# Side-chain swaps in an antibody Fv against a bacterial ACB domain-containing protein

The target was a bacterial ACB domain-containing protein: MSDTKKKFEAAAAAVLKAKKDPGSDMKLKLYAHYKQGTEGDVQGDKPGFTDFVNRAKYEAWAKLKGMSADDAQNAYIKLVDRITRE

The starting Fv, numbered sequentially along each chain, was: VH: EVQLVQSGAEVKKPGASVKVSCKASGYTLTEWLIHWVRQAPGQGLEWIGGIVPKNGETKYRQKFQGRVTMTADTSTSTVYMELSSLRSEDTAVYYCARDELYYRRGNVFLVTDVWGQGTLVTVSS VL: DVQVTQSPSSLSASVGDRVTITCRSSQSLKNAYDIILLSWYLHKPGKAPQLLIYEGSNLQSGVPDRFSGSGSGTDFTLTISSLQPEDFATYYCMQSISSSYTFGQGTKVEIK

The two are predicted to dock like this:
């Protein structure tokens, strides 16, 4: 297991202990980097209006298309570090 | 503290309209829904619909389509629900409630976590 | 439409009793990401409904730990391990998996 993947898994556990609500934009960034780092590029068609959360998830994930798993995991680690320092 | 504060009770005659306000404080109105839900006397909770405050997009339960209009004024952090062609069956307590994005285990989802205090609307001859 | 049905419609109980309320859905409330889109609310006349449990089993901040939720697909349970005087209220489950949210019919918990 790469050093990046170990740190990424630790960050995923650590974010559960965040004391302050980081806001919706940050939560979508966390989601998107997690998916890009674990599953690669966005899959499926963009959800319609009536599926608000899945539409926002799709849009956030799609912005990261082409980002490598390592880069996505490193970005996730940095986001969690920022959230948990607060 | 996050709060939704609603306008006061209304008494209306059949055929009239009512407009209920819901003012948010302690957070900024978001791209997630503000819902409207009602409870008629002796009945359970009934979802009416919702509005995305930032862009004005709405979703109404089919039963209310054509009679309900939801609007938002982000400058005053207030959403509104207007119900027209009132009937006695519309007598109920009307609640607003917010969705908020929750994050757990690498995923996000909406939770309806905060409700207004309710507004009694009475429709009688 | 996704329908949710509660059982029982009402019950009588004493302070200290264990109370169990069930909610059954016409279809699975677990989405493709294993998120369970079922919530439980407490409601007293004249007051705002209060969120108790989200995602089927997660306790909302500020809610006493005598409340718990379980279930994984179509059958869900809210449990109050030791009923307190402030727990006499009506309880609702709500599904949010579809674009049109629906509530169970409610369960009124009354003093015996």
């Amino acid at each position: 297991m790469s050093d990046t993947k170990k740190k990424f898994e630790a960050a995923a556990a650590a974010v559960l202990k965040a004391k302050k609500d980081p806001g919706s934009d940050m939560k979508l960034k966390l989601y998107a980097h997690y998916k890009q780092g674990t599953e690669g590029d966005v899959q499926g068609d963009k959800p319609g209006f009536t599926d608000f959360v899945n539409r926002a998830k799709y849009e956030a994930w799609a912005k990261l298309k082409g980002m490598s798993a390592d880069d996505a995991q490193n970005a996730y680690i940095k986001l969690v570090d920022r959230i948990t320092r607060e | 503290e996050v709060q939704l504060v609603q306008s006061g009770a209304e008494v209306k005659k059949p055929g009239a309209s009512v407009k209920v306000s819901c003012k948010a404080s302690g957070y900024t109105l978001t791209e997630w829904l503000i819902h409207w839900v009602r409870q008629a006397p002796g009945q359970g909770l009934e979802w009416i619909g919702g509005i995305v405050p930032k862009n004005g997009e709405t979703k109404y339960r089919q039963k209310f389509q054509g009679r309900v209009t939801m609007t938002a004024d982000t400058s005053t952090s207030t959403v509104y629900m207007e119900l027209s062609s009132l009937r006695s069956e519309d007598t109920a307590v009307y609640y607003c409630a917010r969705d908020e994005l929750y994050y757990r285990r690498g995923n996000v989802f909406l939770v309806t976590d905060v409700w207004g205090q309710g507004t009694l609307v009475t429709v009688s001859s | 439409d996704v329908q949710v049905t509660q059982s029982p419609s009402s019950l009588s109980a004493s302070v200290g009793d264990r109370v169990t309320i069930t909610c059954r859905s016409s279809q699975s409330l677990k989405n493709a990401y294993d998120i369970i889109l079922l919530s439980w609310y407490l409601h007293k006349p004249g007051k705002a409904p209060q969120l108790l449990i989200y995602e089927g089993s997660n306790l909302q901040s500020g809610v006493p730990d005598r409340f718990s939720g379980s279930g994984s697909g179509t059958d869900f349970t809210l449990t109050i391990s030791s009923l307190q005087p402030e727990d006499f209220a009506t309880y609702y489950c709500m599904q949010s998996i579809s674009s049109s949210y629906t509530f169970g019919q409610g369960t009124k918990v009354e003093i015996k």

All structures and outcomes here were computed, with designs judged by predicted interface scores rather than measured affinities.

## Trial 1: heavy E57->D and E100->K

Heavy E57 rested against target F49, while heavy E100 hydrogen-bonded to target S24 and paired with K27, close to the acidic D21. With both swaps, predicted binding was stronger, and this became the working design.

Heavy D57 held no steady contact. Heavy K100 formed a salt bridge with target D21, though it now faced a like charge in K27. Relieving the repulsion at D21 probably helped, but neither swap was tested alone.

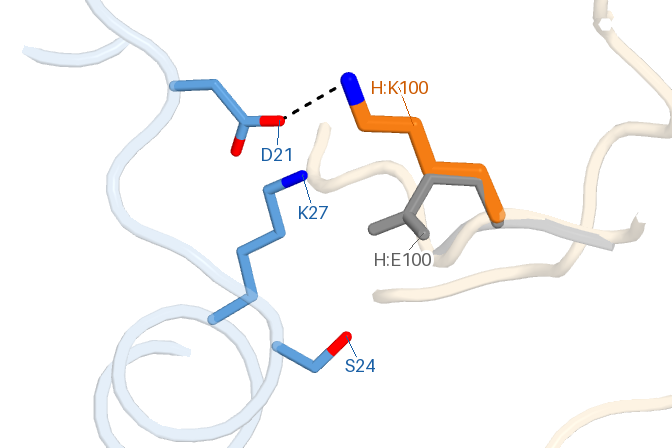
Heavy E100->K, with the old side chain gray, the new one orange, and target D21, S24 and K27 blue. Each close-up shows one of several predicted models, with close polar atoms joined by dashes; only those that persist from model to model count as bonds in the text.

## Trial 2: heavy D57->E and light Y33->E

Heavy D57 had no regular partner, and light Y33 only grazed target Y31, N54 and K57. The pair proved superior by the score and was carried forward.

The restored heavy E57 lay against target F49 and F52, and heavy K59 picked up target T50 and F52. Light E33 made salt bridges with target K35 and K57. An acid suits that pair of lysines, although either swap could have contributed.

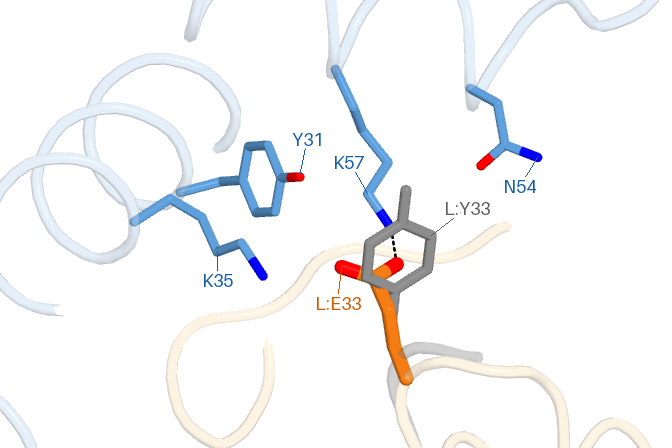
Light Y33->E beside target Y31, K35, N54 and K57.

## Trial 3: heavy L101->E and light K30->V

Heavy L101 nestled against target S24, K27 and L28, with a backbone hydrogen bond to K27; light K30 had no lasting contact. Predicted binding was far weaker, and both swaps were dropped.

The complex could not be modelled reliably. I suspect the cost lay in burying a carboxylate where leucine had covered a largely nonpolar surface.

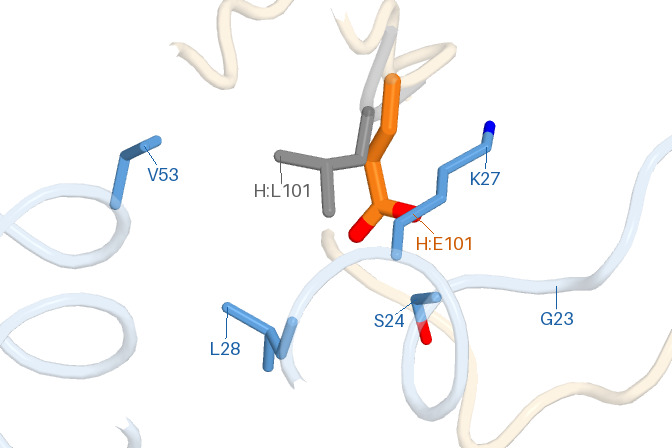
Heavy L101->E with target S24, K27, L28 and V53.

## Trial 4: heavy N107->S

Heavy N107 leaned on target Y31 and hydrogen-bonded to K57. Serine gave stronger predicted binding and entered the working design.

It only brushed those two residues. Elsewhere, heavy E31 gained a hydrogen bond to target S24, and heavy K59 lost one to the target T50 backbone. These contacts did not readily explain the improvement.

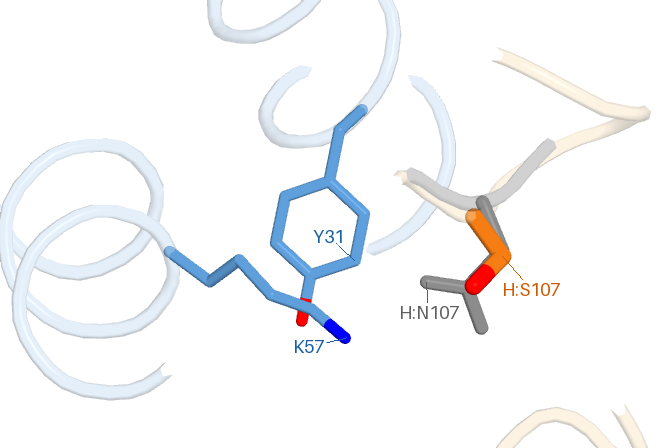
Heavy N107->S next to target Y31 and K57.

## Trial 5: heavy W32->D

Heavy W32 covered target S24, F52 and A56 and hydrogen-bonded to S24. By the score, little changed, so the working design kept tryptophan.

The aspartate found no steady partner, but heavy K54 gained a salt bridge with target D25, and light S99 met target D51. These may have offset the missing ring.

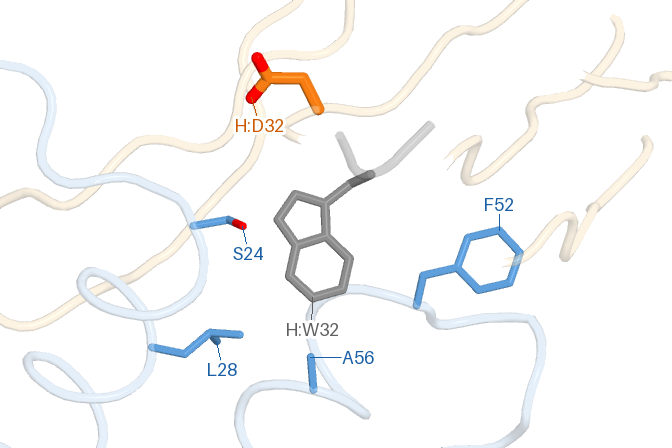
Heavy W32->D with target S24, L28, F52 and A56.

## Trial 6: heavy Y103->L and light E33->Y

Heavy Y103 sat among target V15, K27, L30 and Y31 and hydrogen-bonded to Y76. Light E33 bridged target K35 and K57 and hydrogen-bonded to Y31. The variant was inferior by the score and was set aside.

Heavy L103 touched target V15, L16 and K27 but lost Y76, while light Y33 engaged only target K35. Either the missing heavy-chain tyrosine or the lost salt bridges could have been responsible.

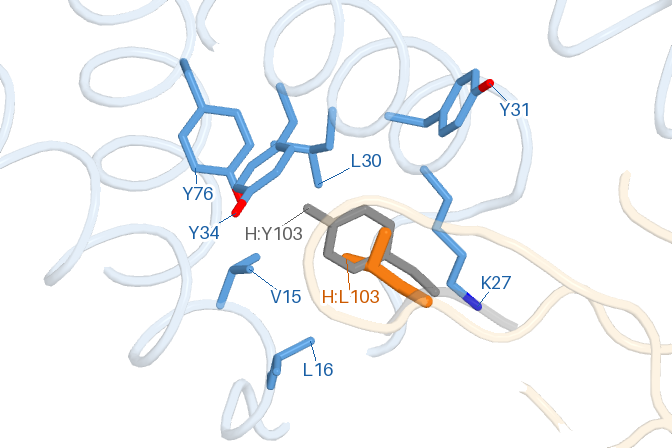
Heavy Y103->L among target V15, L16, K27, L30, Y31 and Y76.

## Trial 7: heavy K59->Y and Y103->V

Heavy K59 touched target T50, and heavy Y103 occupied its site between target V15, Y31 and Y76. Together the swaps weakened predicted binding, and neither was kept.

Heavy Y59 reached target T50 and F52, although heavy E57 lost F49. Heavy V103 retained only target K27. Valine was probably too short to fill the site, but the other swap could not be cleared.

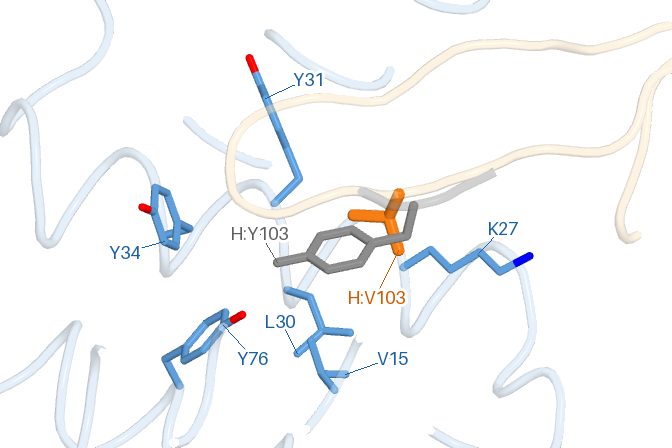
Heavy Y103->V with target V15, K27, L30, Y31 and Y76.

## Trial 8: heavy G106->V and V108->Y

Heavy G106 skimmed target Y31, Y34 and K35. Heavy V108 fitted against target K27, Y31 and K57, with a backbone hydrogen bond to K57. This combination was far inferior by the score and was discarded.

Heavy V106 met target Y34; heavy Y108 kept the backbone bond but traded packing against target K57 for L30. The contacts alone did not explain so large a drop; two bulkier residues may have strained CDR-H3.

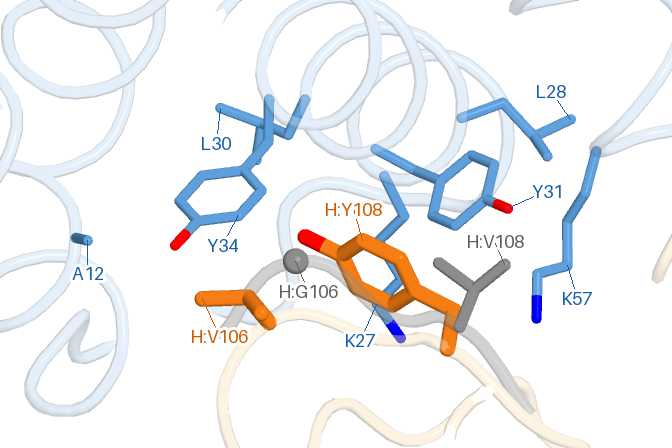
Heavy G106->V and V108->Y near target K27, L30, Y31, Y34 and K57.

## Trial 9: heavy V52->A and T58->N

Heavy V52 contacted target F52, and heavy T58 scarcely reached target T50. Predicted binding held about level, leaving the working design unchanged.

Alanine still met target F52, and asparagine stayed peripheral, so a small nonpolar side chain seemed sufficient at heavy 52.

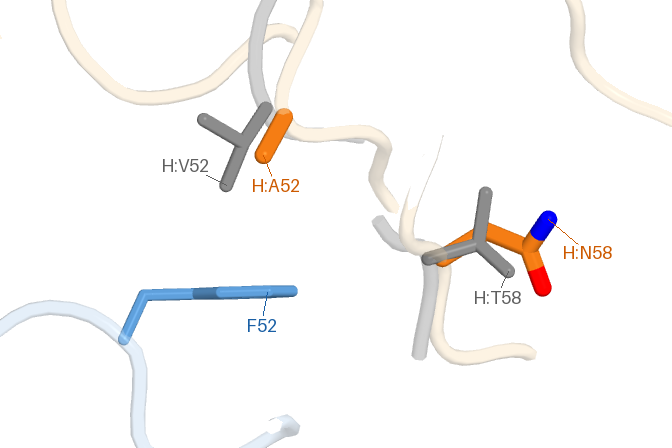
Heavy V52->A and T58->N beside target F52.

## Trial 10: heavy E31->Q

Heavy E31 hydrogen-bonded to target S24. The swap made no appreciable difference to the score and was not adopted.

Glutamine gave up that bond and just grazed target L28, suggesting that neither the bond nor the charge mattered much.

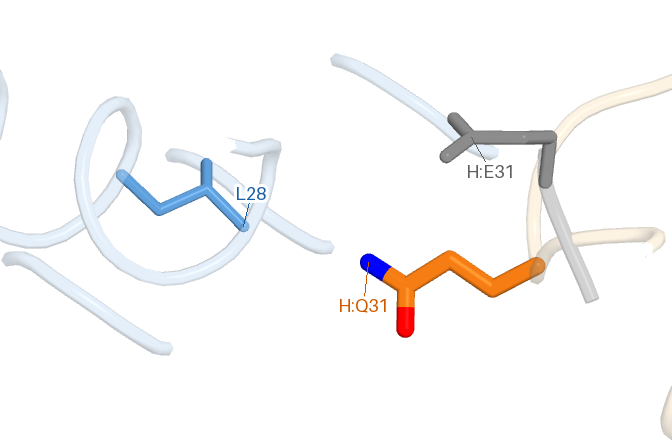
Heavy E31->Q near target L28, with the old binder laid onto the new pose.

## Trial 11: heavy G106->N

Heavy G106 lay at the fringe of target Y31, Y34 and K35. Predicted binding was much the same, and glycine stayed.

Asparagine settled against target Y34, while heavy E57 lost target F49 and heavy V108 lost its backbone bond to target K57. Gain and losses may have cancelled; glycine itself appeared dispensable.

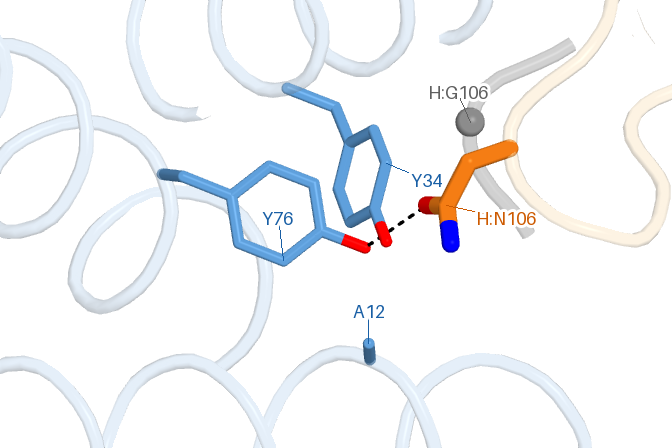
Heavy G106->N with target A12, Y34 and Y76.

## Trial 12: heavy R105->Y and light E33->Q

Heavy R105 made glancing contact with target L16 and Y34, while light E33 held target Y31, K35 and K57. Much weaker predicted binding followed, and the working design stood.

Heavy Y105 lay against target A12 and L16, but light Q33 hardly reached the two lysines. Glutamine has glutamate's shape without its charge, so the lost salt bridges were a likely cause, though removing the arginine may also have hurt.

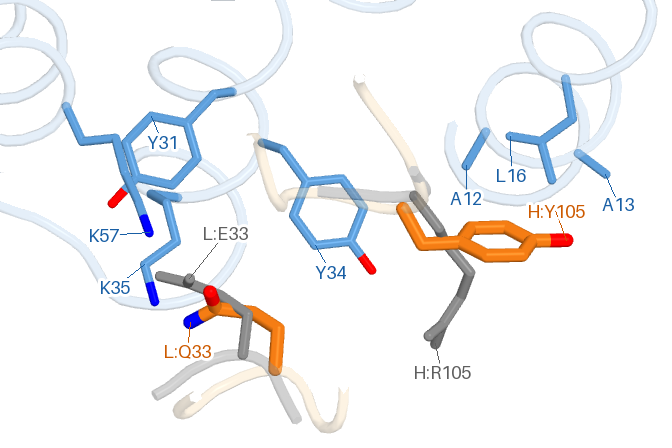
Light E33->Q and heavy R105->Y with target A12, L16, Y31, Y34, K35 and K57.

## Trial 13: heavy L101->D and G106->M

Heavy L101 pressed against target S24, K27 and L28, whereas heavy G106 merely bordered target Y31, Y34 and K35. By the score the variant was greatly inferior, and it went no further.

No trustworthy pose emerged. As in trial 3, an acid replacing leucine was the natural suspect, but again a second swap accompanied it.

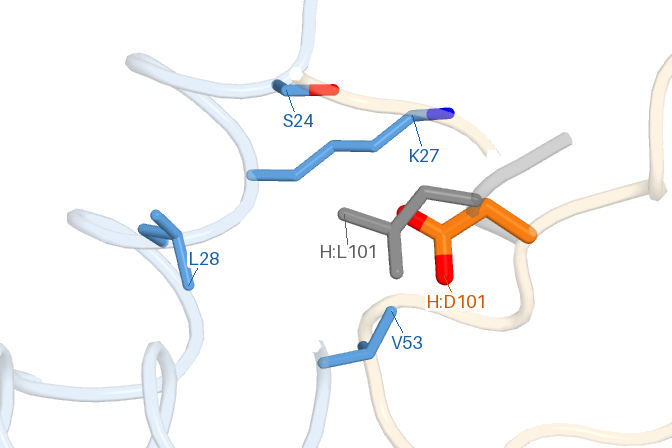
Heavy L101->D with target S24, K27, L28 and V53.

## Trial 14: heavy L110->V

Heavy L110 rested on target V53. Shortening it left predicted binding essentially unchanged, and leucine was retained.

Valine reached the same residue, so this hydrophobic contact apparently accepted either size.

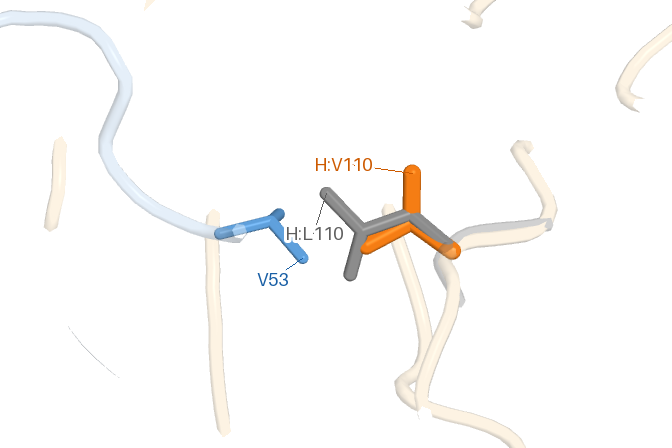
Heavy L110->V beside target V53.

## Trial 15: heavy W32->F and E57->S

Heavy W32 spanned target S24, F52 and A56. Heavy E57 lay along target F49 and F52 and formed a salt bridge with R55. The result scored about even with the working design and did not replace it.

Heavy F32 only brushed target S24, and heavy S57 kept just target F52. The lost contacts, salt bridge included, seemed to contribute little.

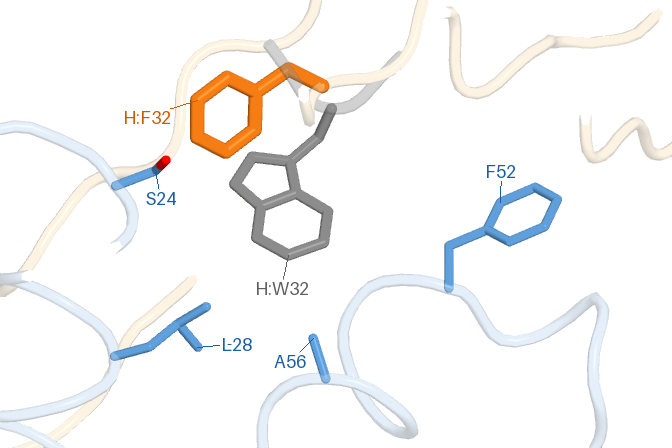
Heavy W32->F with target S24, L28, F52 and A56.

## Trial 16: heavy E57->A and light E33->Y

Heavy E57 engaged target F49, F52 and R55, and light E33 engaged target Y31, K35 and K57. Predicted binding came out weaker, so both glutamates remained.

Heavy A57 still touched both phenylalanines. Light Y33 hydrogen-bonded to target K35 and E39 but could form no salt bridges, and heavy V108 lost its backbone bond to target K57. Since heavy 57 had tolerated serine, the light-chain swap was the likelier cause.

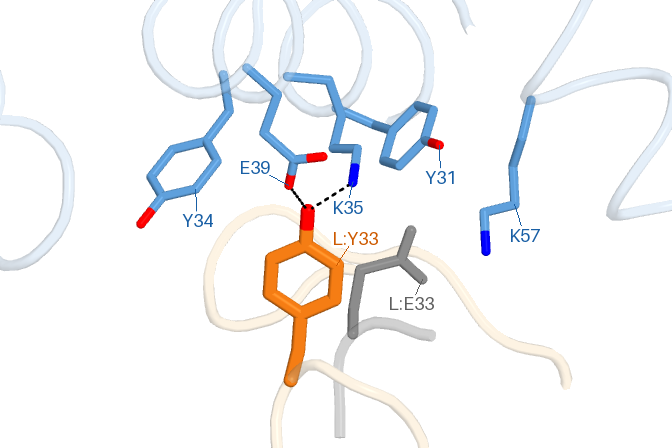
Light E33->Y near target Y31, K35, E39 and K57.

## The design with heavy E100->K, heavy N107->S and light Y33->E

The best of the series was the working design from trial 4, far superior to the start by the score and with a confidently modelled interface.

Its sequence was: VH: EVQLVQSGAEVKKPGASVKVSCKASGYTLTEWLIHWVRQAPGQGLEWIGGIVPKNGETKYRQKFQGRVTMTADTSTSTVYMELSSLRSEDTAVYYCARDKLYYRRGSVFLVTDVWGQGTLVTVSS VL: DVQVTQSPSSLSASVGDRVTITCRSSQSLKNAEDIILLSWYLHKPGKAPQLLIYEGSNLQSGVPDRFSGSGSGTDFTLTISSLQPEDFATYYCMQSISSSYTFGQGTKVEIK

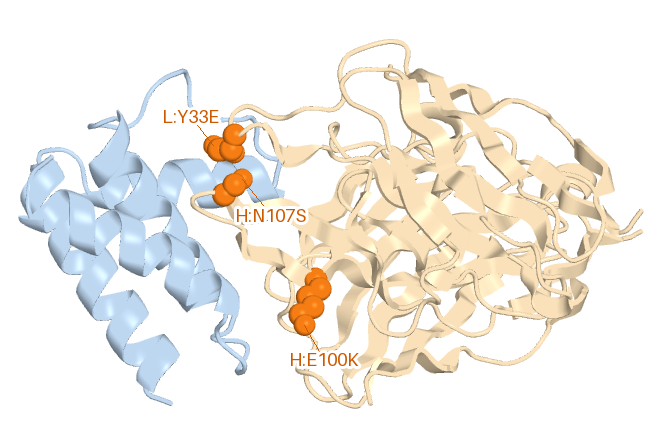
The whole final complex, with the target pale blue, the binder pale orange, and side chains that differ from the start as orange spheres.

## What this target wanted from a binder

The predictions favored a CDR-H3 that laid hydrophobic side chains over target K27, L28, L30 and Y31: leucine at heavy 101, a tyrosine at heavy 103 reaching target Y76, and a compact valine at heavy 108. Around these they favored matched charges, with lysine at heavy 100 facing target D21 and glutamate at light 33 bridging target K35 and K57. Those preferences were inferred from paired swaps; only the gain from serine at heavy 107 was isolated.

Heavy 31, 32, 52, 57, 58 and 110 allowed some variation, and heavy 106 accepted asparagine. The changes to avoid, judging by weaker predicted binding, were an acid at heavy 101, a smaller aliphatic residue at heavy 103, added bulk at heavy 106 and 108 together, and a neutral residue at light 33.